Side-chain replacements in a nanobody against a Thoeris anti-defense 2-like protein

The target is a Thoeris anti-defense 2-like domain-containing protein from Lactobacillaceae: MNFGKAIEALKQGYKVARKGWNGKNQYIQYIPSKILNKQLKHDEKYTFSDVLAIKTSNDVIQVGWLATQTDMLAQDWEILPAMAIN

The starting nanobody, numbered sequentially and not by an antibody scheme: DVQLQESGGGLVQAGGSLRLSCAASGSLDDYLVVGWWRQAPGKEREFVARINYSGKTSLADSVKGRFTISIDSAENTLALQMNRLKPEDTAVYYCFADLYSVYWGQGTQVTVSS

Folding the sequences together gives this model.
């Protein structure tokens, strides 16, 4: 699917990845501002916005994923399969 | 980490109804998605229903029109209303909560007899 459809899926709470990442075990997820503000807000001066995050192959959640032009123009976006049983 | 505990399973005749509940040790409002999966003997776990952070629900085609998912924020519980049950609905039903990691309950058995 294209990047626009990937963004729609992210906003519905799906995780997405590019097929070209070839099992790197990384994906993008959407985190709503209300969740971030409940978890992280310790100073009432600032608020967190809605964000995209990348779960990296090293199992780090990096908040603030920046899509490249290549990512935005890609058509190999896919919704991750429903989470495997632990 | 959240702990999830399902209840409300049991034996019911075809055409009957059951209501499953999932109690959570932490606020369900903290999660991106909460919902239900099920696993029949000898089969892979399959999606049943979910509700996301904005209140939008999605159900598997096999249960649309028969099952309803809801959150009771006052009780901090997730519910699955199952109507017009069929023998094919026989499975262990698991609730889940997802944000960074997926947390699963231990499951509750639903058995639908003909």
């Amino acid at each position: 699917m294209n990047f626009g459809k990937a963004i729609e899926a992210l906003k519905q709470g799906y995780k997405v990845a590019r097929k070209g990442w070839n099992g790197k075990n990384q994906y993008i997820q959407y985190i709503p501002s209300k969740i971030l503000n409940k978890q992280l807000k310790h100073d009432e001066k600032y608020t967190f916005s809605d964000v995209l995050a990348i779960k990296t192959s090293n199992d780090v959640i990096q908040v603030g994923w920046l899509a490249t032009q290549t990512d935005m123009l890609a058509q190999d976006w896919e919704i991750l399969p429903a989470m495997a049983i632990n | 980490d959240v702990q999830l505990q399902e209840s409300g399973g049991g034996l019911v005749q075809a055409g009957g109804s059951l209501r499953l509940s999932c109690a959570a040790s932490g606020s369900l409002d903290d999660y991106l998605v909460v919902g239900w999966w099920r696993q029949a003997p000898g089969k892979e776990r399959e999606f049943v229903a979910r509700i996301n952070y904005s209140g939008k629900t999605s159900l598997a085609d096999s249960v649309k029109g028969r099952f309803t998912i809801s959150i009771d924020s006052a009780e901090n519980t997730l519910a699955l209303q199952m109507n017009r049950l069929k023998p094919e609905d026989t499975a262990v039903y698991y609730c889940f909560a997802d944000l960074y990691s997926v947390y699963w309950g231990q499951g509750t058995q639903v058995t639908v007899s003909s």

All structures and binding outcomes here are computational predictions, and none has been measured.

We begin with D30N, in the binder's CDR1, where the aspartate forms a salt bridge with target K38. By the score, the result is level with the starting design, which remains our reference. The neutral asparagine only grazes target I35 and K38, so the salt bridge seems to add little to predicted binding.

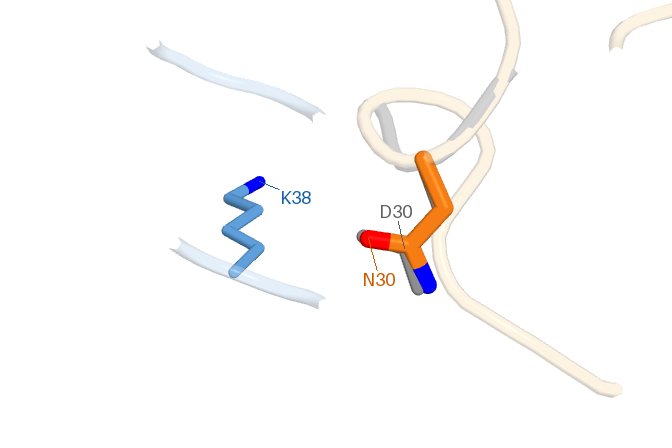
D30N beside target K38, with the old side chain in gray, the new one in orange and target residues in blue. Each close-up shows one of several predicted models, with close polar atoms joined by dashes; some don't hold up in repeat predictions, and the text doesn't count them.

Now take L99R, in CDR3. The leucine rests on target I35, and its backbone hydrogen-bonds to target Q29. This design is inferior by the score, and we drop it. Arginine keeps both contacts, although binder Y100 stops packing against target Q39. A charged group is probably a poor substitute for leucine beside a hydrophobic isoleucine.

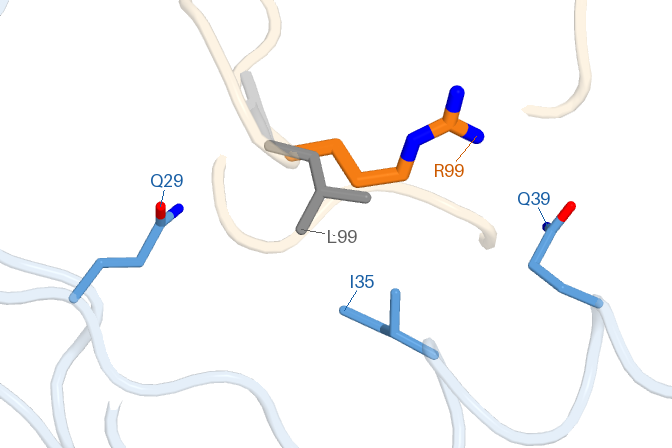
L99R with target Q29, I35 and Q39.

In CDR2, S58R lengthens a serine that just brushes target Y14. The score is essentially unchanged, and so is the reference. Arginine gets no better hold on Y14, which suggests a position at the margin of the interface.

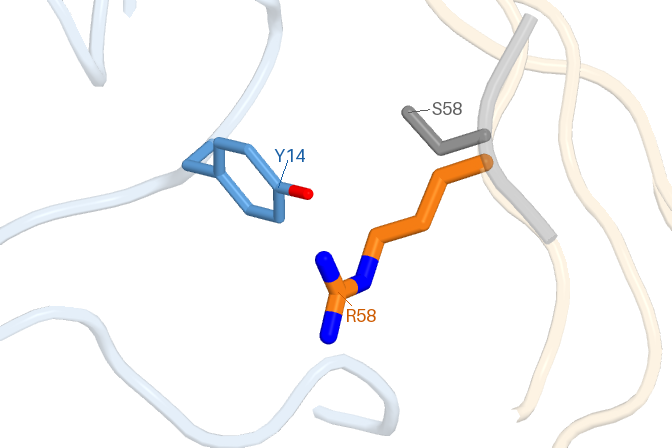
S58R near target Y14.

Also in CDR2, Y53W replaces a tyrosine that lies against target Y30 and P32 and hydrogen-bonds to the backbone of target K11. The two designs tie by the score, so tyrosine stays. Tryptophan preserves those contacts and adds a hydrogen bond from its backbone to target K34. The site apparently accepts a larger ring without rewarding it.

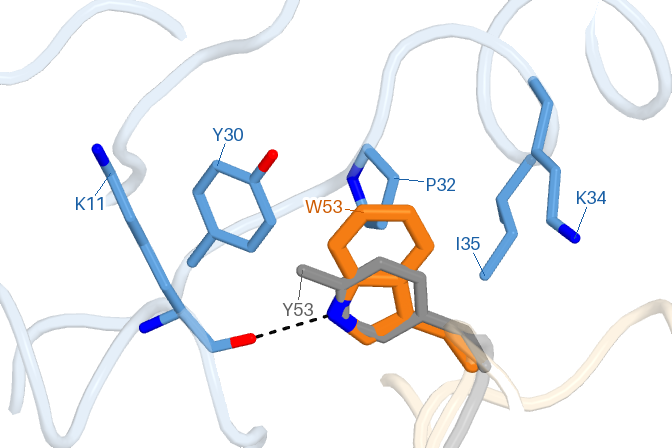
Y53W among target K11, Y30, P32, K34 and I35.

The next step is L32V+Y53F+V102I. Binder L32, in CDR1, touches target G13 and P32, Y53 sits as just described, and V102, in CDR3, hardly reaches target M83 and N86. The combination is superior by the score, and all three replacements enter the reference.

V32 now meets target G13 and Q29. F53 packs against target K11, Y30 and P32, with a backbone hydrogen bond to target K34, and I102 reaches target A82 and M83. CDR3 also resettles: D98 bonds to target Q29, L99 trades its bond to Q29 for packing on target I31, and Y100 leaves target Q39 while gaining a backbone bond to target K15. A closer overall fit may explain the gain, but we cannot credit any one replacement.

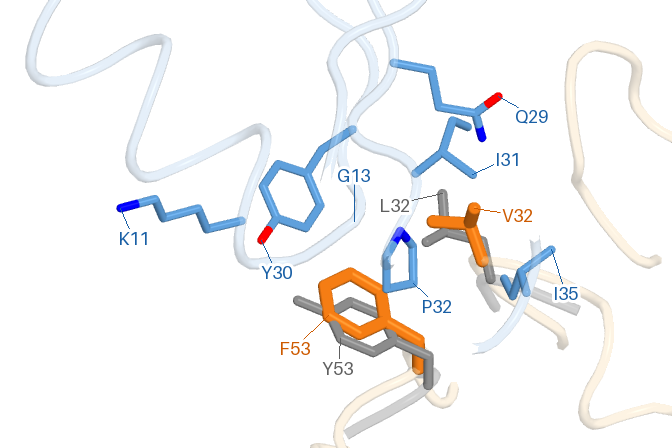
Y53F and L32V with target K11, G13, Q29, Y30, P32 and their neighbours.

Consider D30E+V32L+S101P. Binder D30 pairs with target K38, V32 touches target G13 and Q29, and S101, in CDR3, skims target K15 and Y27. By the score this is greatly inferior, and it is set aside. E30 reaches target K38 and Q39 and L32 regains target P32, but P101 finds no lasting partner, and binder residues 98 to 100 lose their recently gained contacts. Proline restricts the backbone and lacks an amide hydrogen, so it may disturb this stretch, though it is not tested alone.

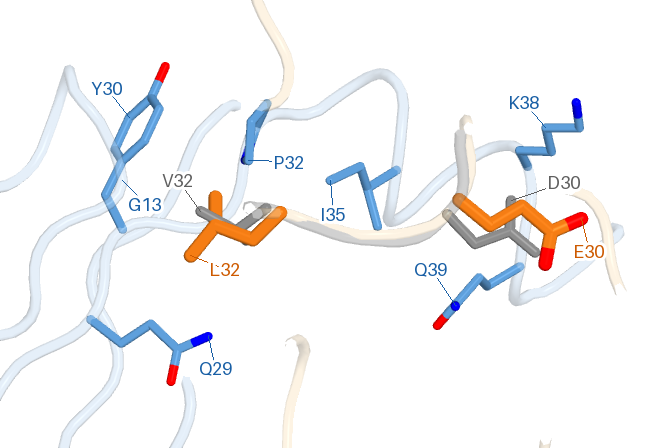
V32L and D30E with target G13, Q29, P32, K38, Q39 and nearby residues.

With S27R+F53W+D98N we alter a CDR1 serine at the fringe of target K38, the ring on target K11, Y30 and P32, and the aspartate that has a salt bridge to target K15 and a hydrogen bond to target Q29. The design proves inferior by the score and is not kept. R27 makes no stable contact, W53 sits much as it did earlier, and N98 retains only a hydrogen bond to K15. Since tryptophan was tolerated before, the lost charge at 98 is a plausible cause, though unproven.

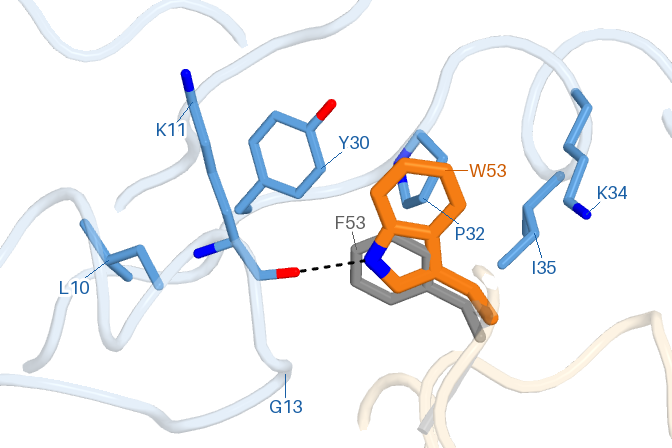
F53W with target K11, Y30, P32, K34 and surrounding residues.

We turn to S27V+V33I+Y100R. Binder S27 is again barely in reach of target K38, and V33 lies against target G13. Y100 packs on target I31 and I61, while its backbone bonds to target K15, Y27 and Q29. The score rates this far inferior, and the reference holds. The prediction yields no reliable binding arrangement, so we cannot read off new contacts. Putting a charge between hydrophobic residues could be responsible, as could crowding against G13.

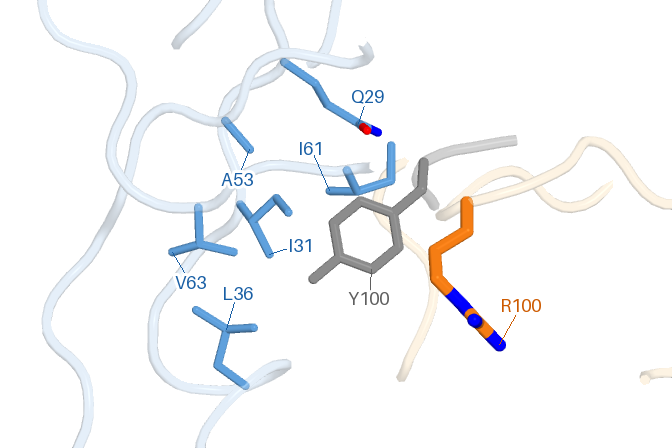
Y100R with target Q29, I31, L36, A53, I61 and V63.

S101Y changes just the CDR3 serine that lightly touches target K15 and Y27. The tyrosine version is superior by the score and becomes the reference. Its ring packs against target K55 and I61, and its hydroxyl can supply the new hydrogen bond to target D59. Here the gain belongs to a single replacement, probably because it covers a surface that serine is too short to reach.

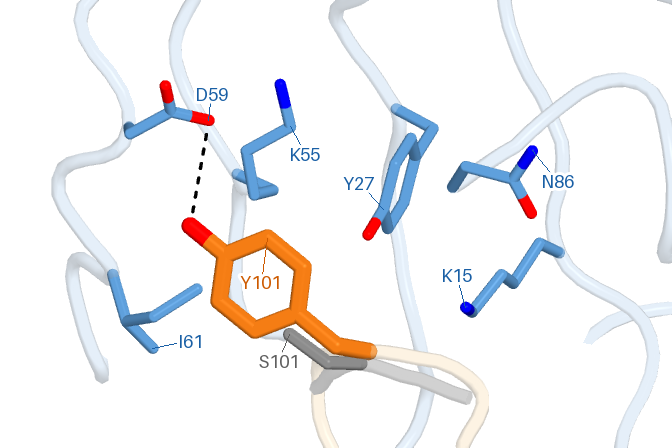
S101Y with target K15, Y27, K55, D59, I61 and N86.

D30E, on its own, extends the binder side chain that is paired with target K38. The score shows no real difference, so we keep aspartate. E30 still touches K38, while neighbouring binder D29 takes over the salt bridge. Position 30 looks permissive, which suggests that the earlier loss with D30E came from the accompanying replacements.

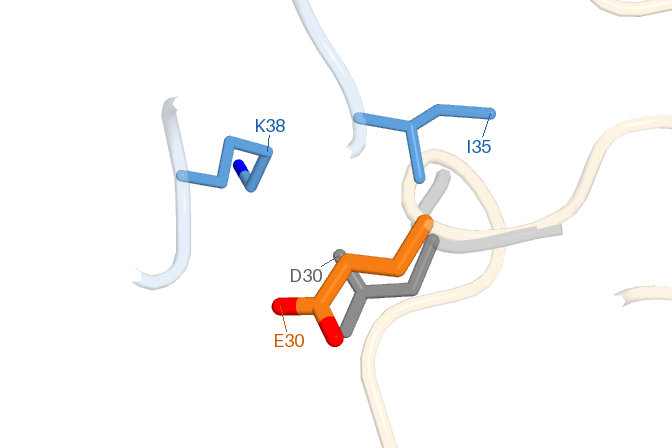
D30E near target I35 and K38.

Next comes R50K+Y101N+I102F. Binder R50, in CDR2, lies on target Y14 and bonds to the backbone of target Q12. Y101 holds target K55, D59 and I61, and I102 touches target A82. This one is markedly inferior by the score, and we discard it. K50 keeps Y14 but loses the hydrogen bond, N101 merely brushes target K15 and Y27, and binder D98 lets go of target Q29. F102 adds target M83, which apparently cannot make up for those losses.

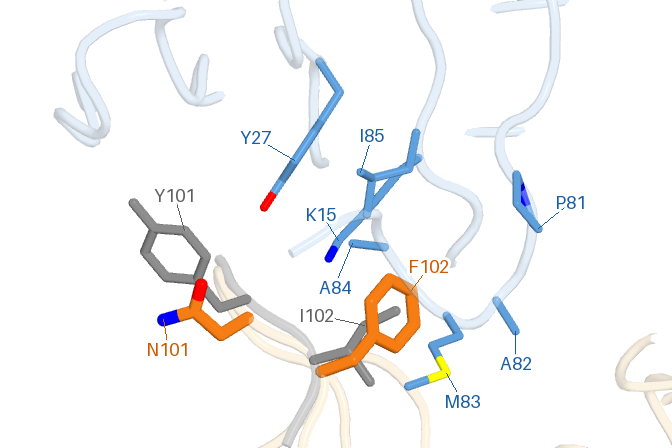
I102F and Y101N with target K15, Y27, A82, M83 and adjacent residues.

R50M+Y100S+I102F changes the same arginine and isoleucine, along with the tyrosine that in this reference nestles among target I31, A53, I61 and V63. By the score it is inferior by a wide margin, leaving the reference in place. M50 stays on target Y14 without bonding to Q12, and F102 contacts target A82, M83 and N86. S100 keeps backbone bonds to target Y27 and Q29, but of its hydrophobic partners only I61 remains. Emptying that pocket is a likely contributor.

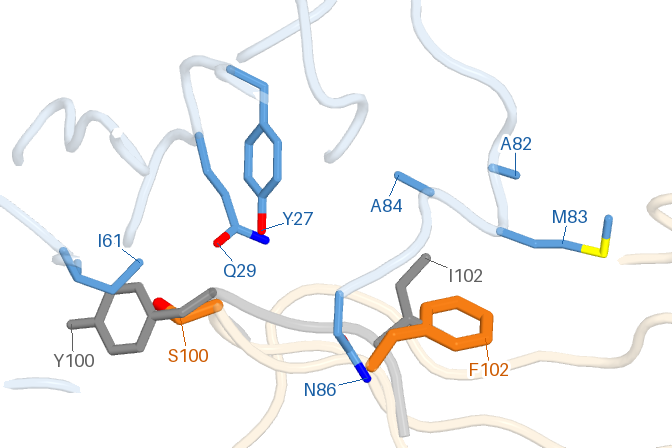
Y100S and I102F with target Y27, Q29, I61, A82, M83, A84 and N86.

L99F+Y100F+Y101G rewrites consecutive CDR3 residues: the leucine on target I31 and I35, the pocket tyrosine, and the tyrosine on target K55, D59 and I61. The outcome is much inferior by the score, and none of these is retained. F99 keeps the leucine's partners. F100 packs widely, but loses target V63 and its backbone bonds to target K15 and Y27. G101 has no side chain to offer, and given what tyrosine gained there, its removal probably accounts for part of the drop.

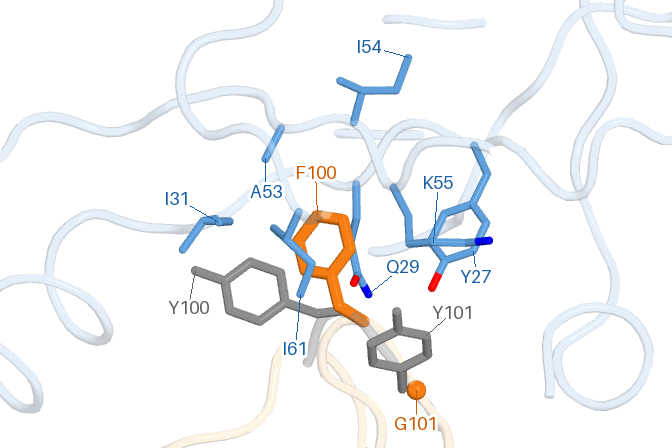
Y100F and Y101G with target Y27, Q29, I31, A53, I54, K55 and I61.

In Y31I+K56L+Y101K, we replace a CDR1 tyrosine that grazes target I35, a CDR2 lysine hydrogen-bonded to target Q12, and Y101 again. The score places this design as far inferior, so the reference stands. I31 remains peripheral, L56 touches Q12 without the bond, and K101 has no consistent target contact. Lysine might seem a match for target D59, but target K55 is also close and could repel it. The three effects cannot be separated.

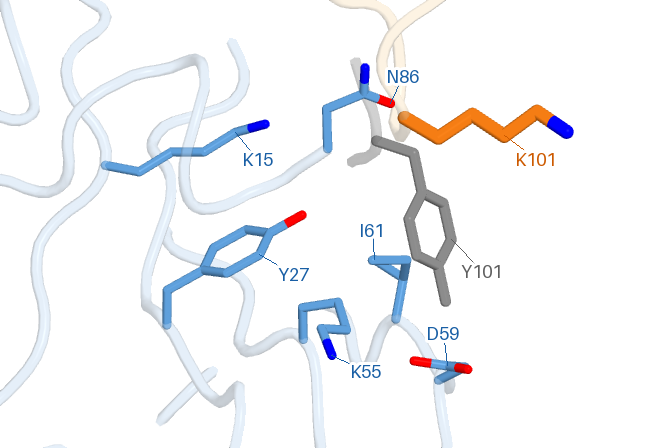
Y101K with target K15, Y27, K55, D59, I61 and N86.

Y31F removes only the hydroxyl from the binder tyrosine at the edge of target I35. It is comparable by the score, and we stay with tyrosine. The phenylalanine is just as marginal. Binder Y101 also loses its hydrogen bond to target D59 in this model, a hint that its packing matters more than that bond.

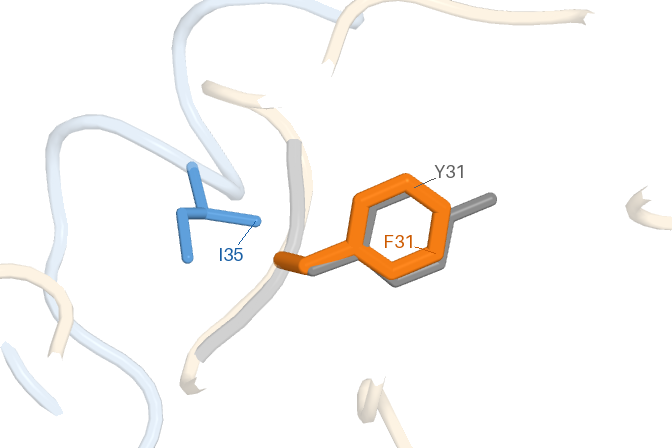
Y31F beside target I35.

Now R50K+N52Y+Y100F. Binder R50 and N52 both bond to the backbone of target Q12, and Y100 occupies its hydrophobic pocket. The result is strongly inferior by the score and is not carried forward. The nanobody shifts on the target: K50 moves to target A82, Y52 lies on target G13 and Y14, and F100 keeps target I31, I61 and V63 but loses its backbone bonds. Losing both links to Q12 while adding bulk at 52 may be what displaces it.

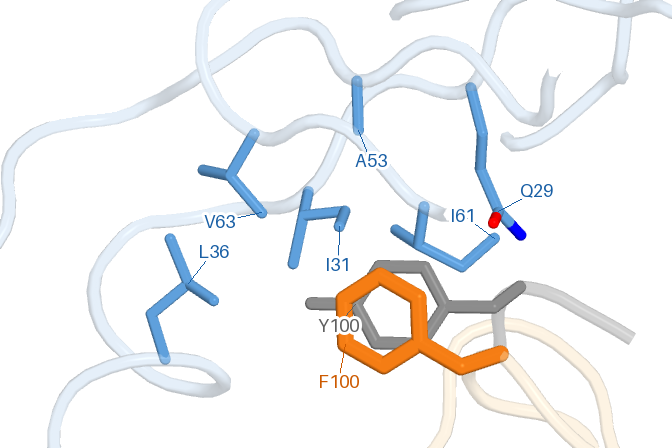
Y100F with target Q29, I31, L36, A53, I61 and V63.

F53L exchanges the binder ring on target K11, Y30 and P32 for a branched aliphatic side chain. By the score, leucine is far inferior, so phenylalanine stays. L53 leaves K11 and Y30 and packs on target P32, K34 and I35. Binder K56 loses its bond to target Q12, and Y100 its bond to target K15. Tyrosine, tryptophan and phenylalanine all span Y30 and P32, so this surface seems to need a flat aromatic face, and hydrophobicity alone is not enough.

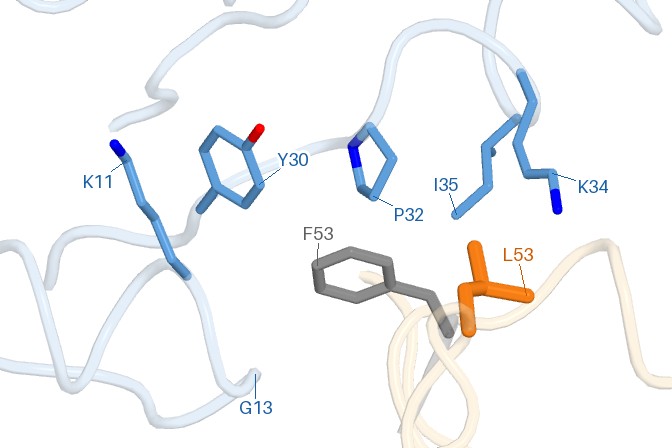
F53L among target K11, G13, Y30, P32, K34 and I35.

V32L+F53Y+Y101S restores starting residues in place of the valine on target Q29, the phenylalanine on target K11, Y30 and P32, and the tyrosine on target K55, D59 and I61. This design is inferior by the score, and the reference is unchanged. L32 returns to target G13 and P32, Y53 bonds to the K11 backbone again, and S101 has no firm contact. Binder D98 loses target Q29, and L99 loses target I31. Only I102 still differs from the start, and alone it does not sustain the predicted gain.

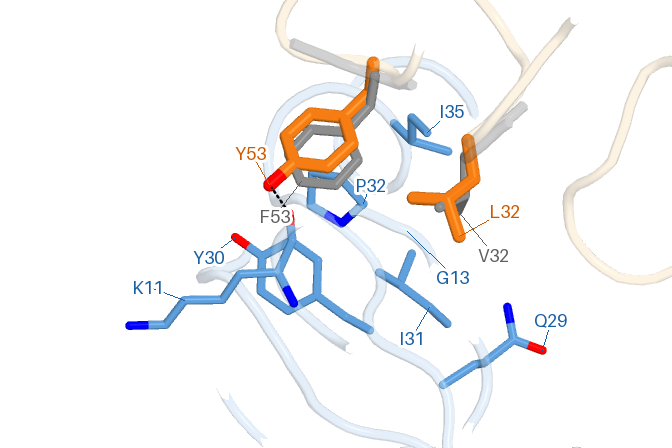
F53Y and V32L with target K11, G13, Q29, Y30, P32 and their neighbours.

The best design overall is L32V+Y53F+S101Y+V102I, superior to the start by the score and with a confidently predicted interface: DVQLQESGGGLVQAGGSLRLSCAASGSLDDYVVVGWWRQAPGKEREFVARINFSGKTSLADSVKGRFTISIDSAENTLALQMNRLKPEDTAVYYCFADLYYIYWGQGTQVTVSS

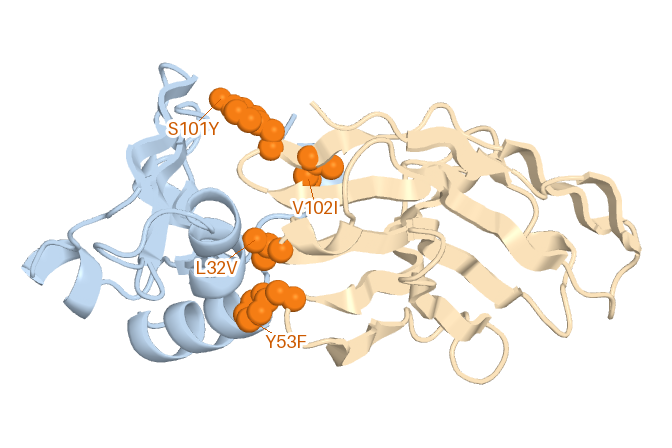
The final complex, with the target in pale blue, the binder in pale orange and the side chains that differ from the start as orange spheres.

So what does this target want? The predictions favor an aromatic ring at binder position 53, across target Y30 and P32, and a tyrosine at 101, against target K55 and I61. They favor leucine over arginine at 99, beside target I31 and I35. Single replacements support each of these preferences.

With less certainty, because the evidence comes from combined replacements, they favor Y100 in the pocket of target I31, A53, I61 and V63, an acidic D98 facing target K15, and R50, N52 and K56 hydrogen-bonded to target Q12. The compact V32 and the hydrophobic I102 belong to the preferred combination, with I102 joining the binder's framework residues W37, R45 and W104 around target A82 and M83. Binder positions 30, 31 and 58 appear indifferent to the single replacements tried.

The predictions argue against leucine at 53, a positive charge at 99, and combinations that put a small, polar or charged residue or proline in place of the rings at 100 and 101, or that give up the hydrogen bonds to target Q12.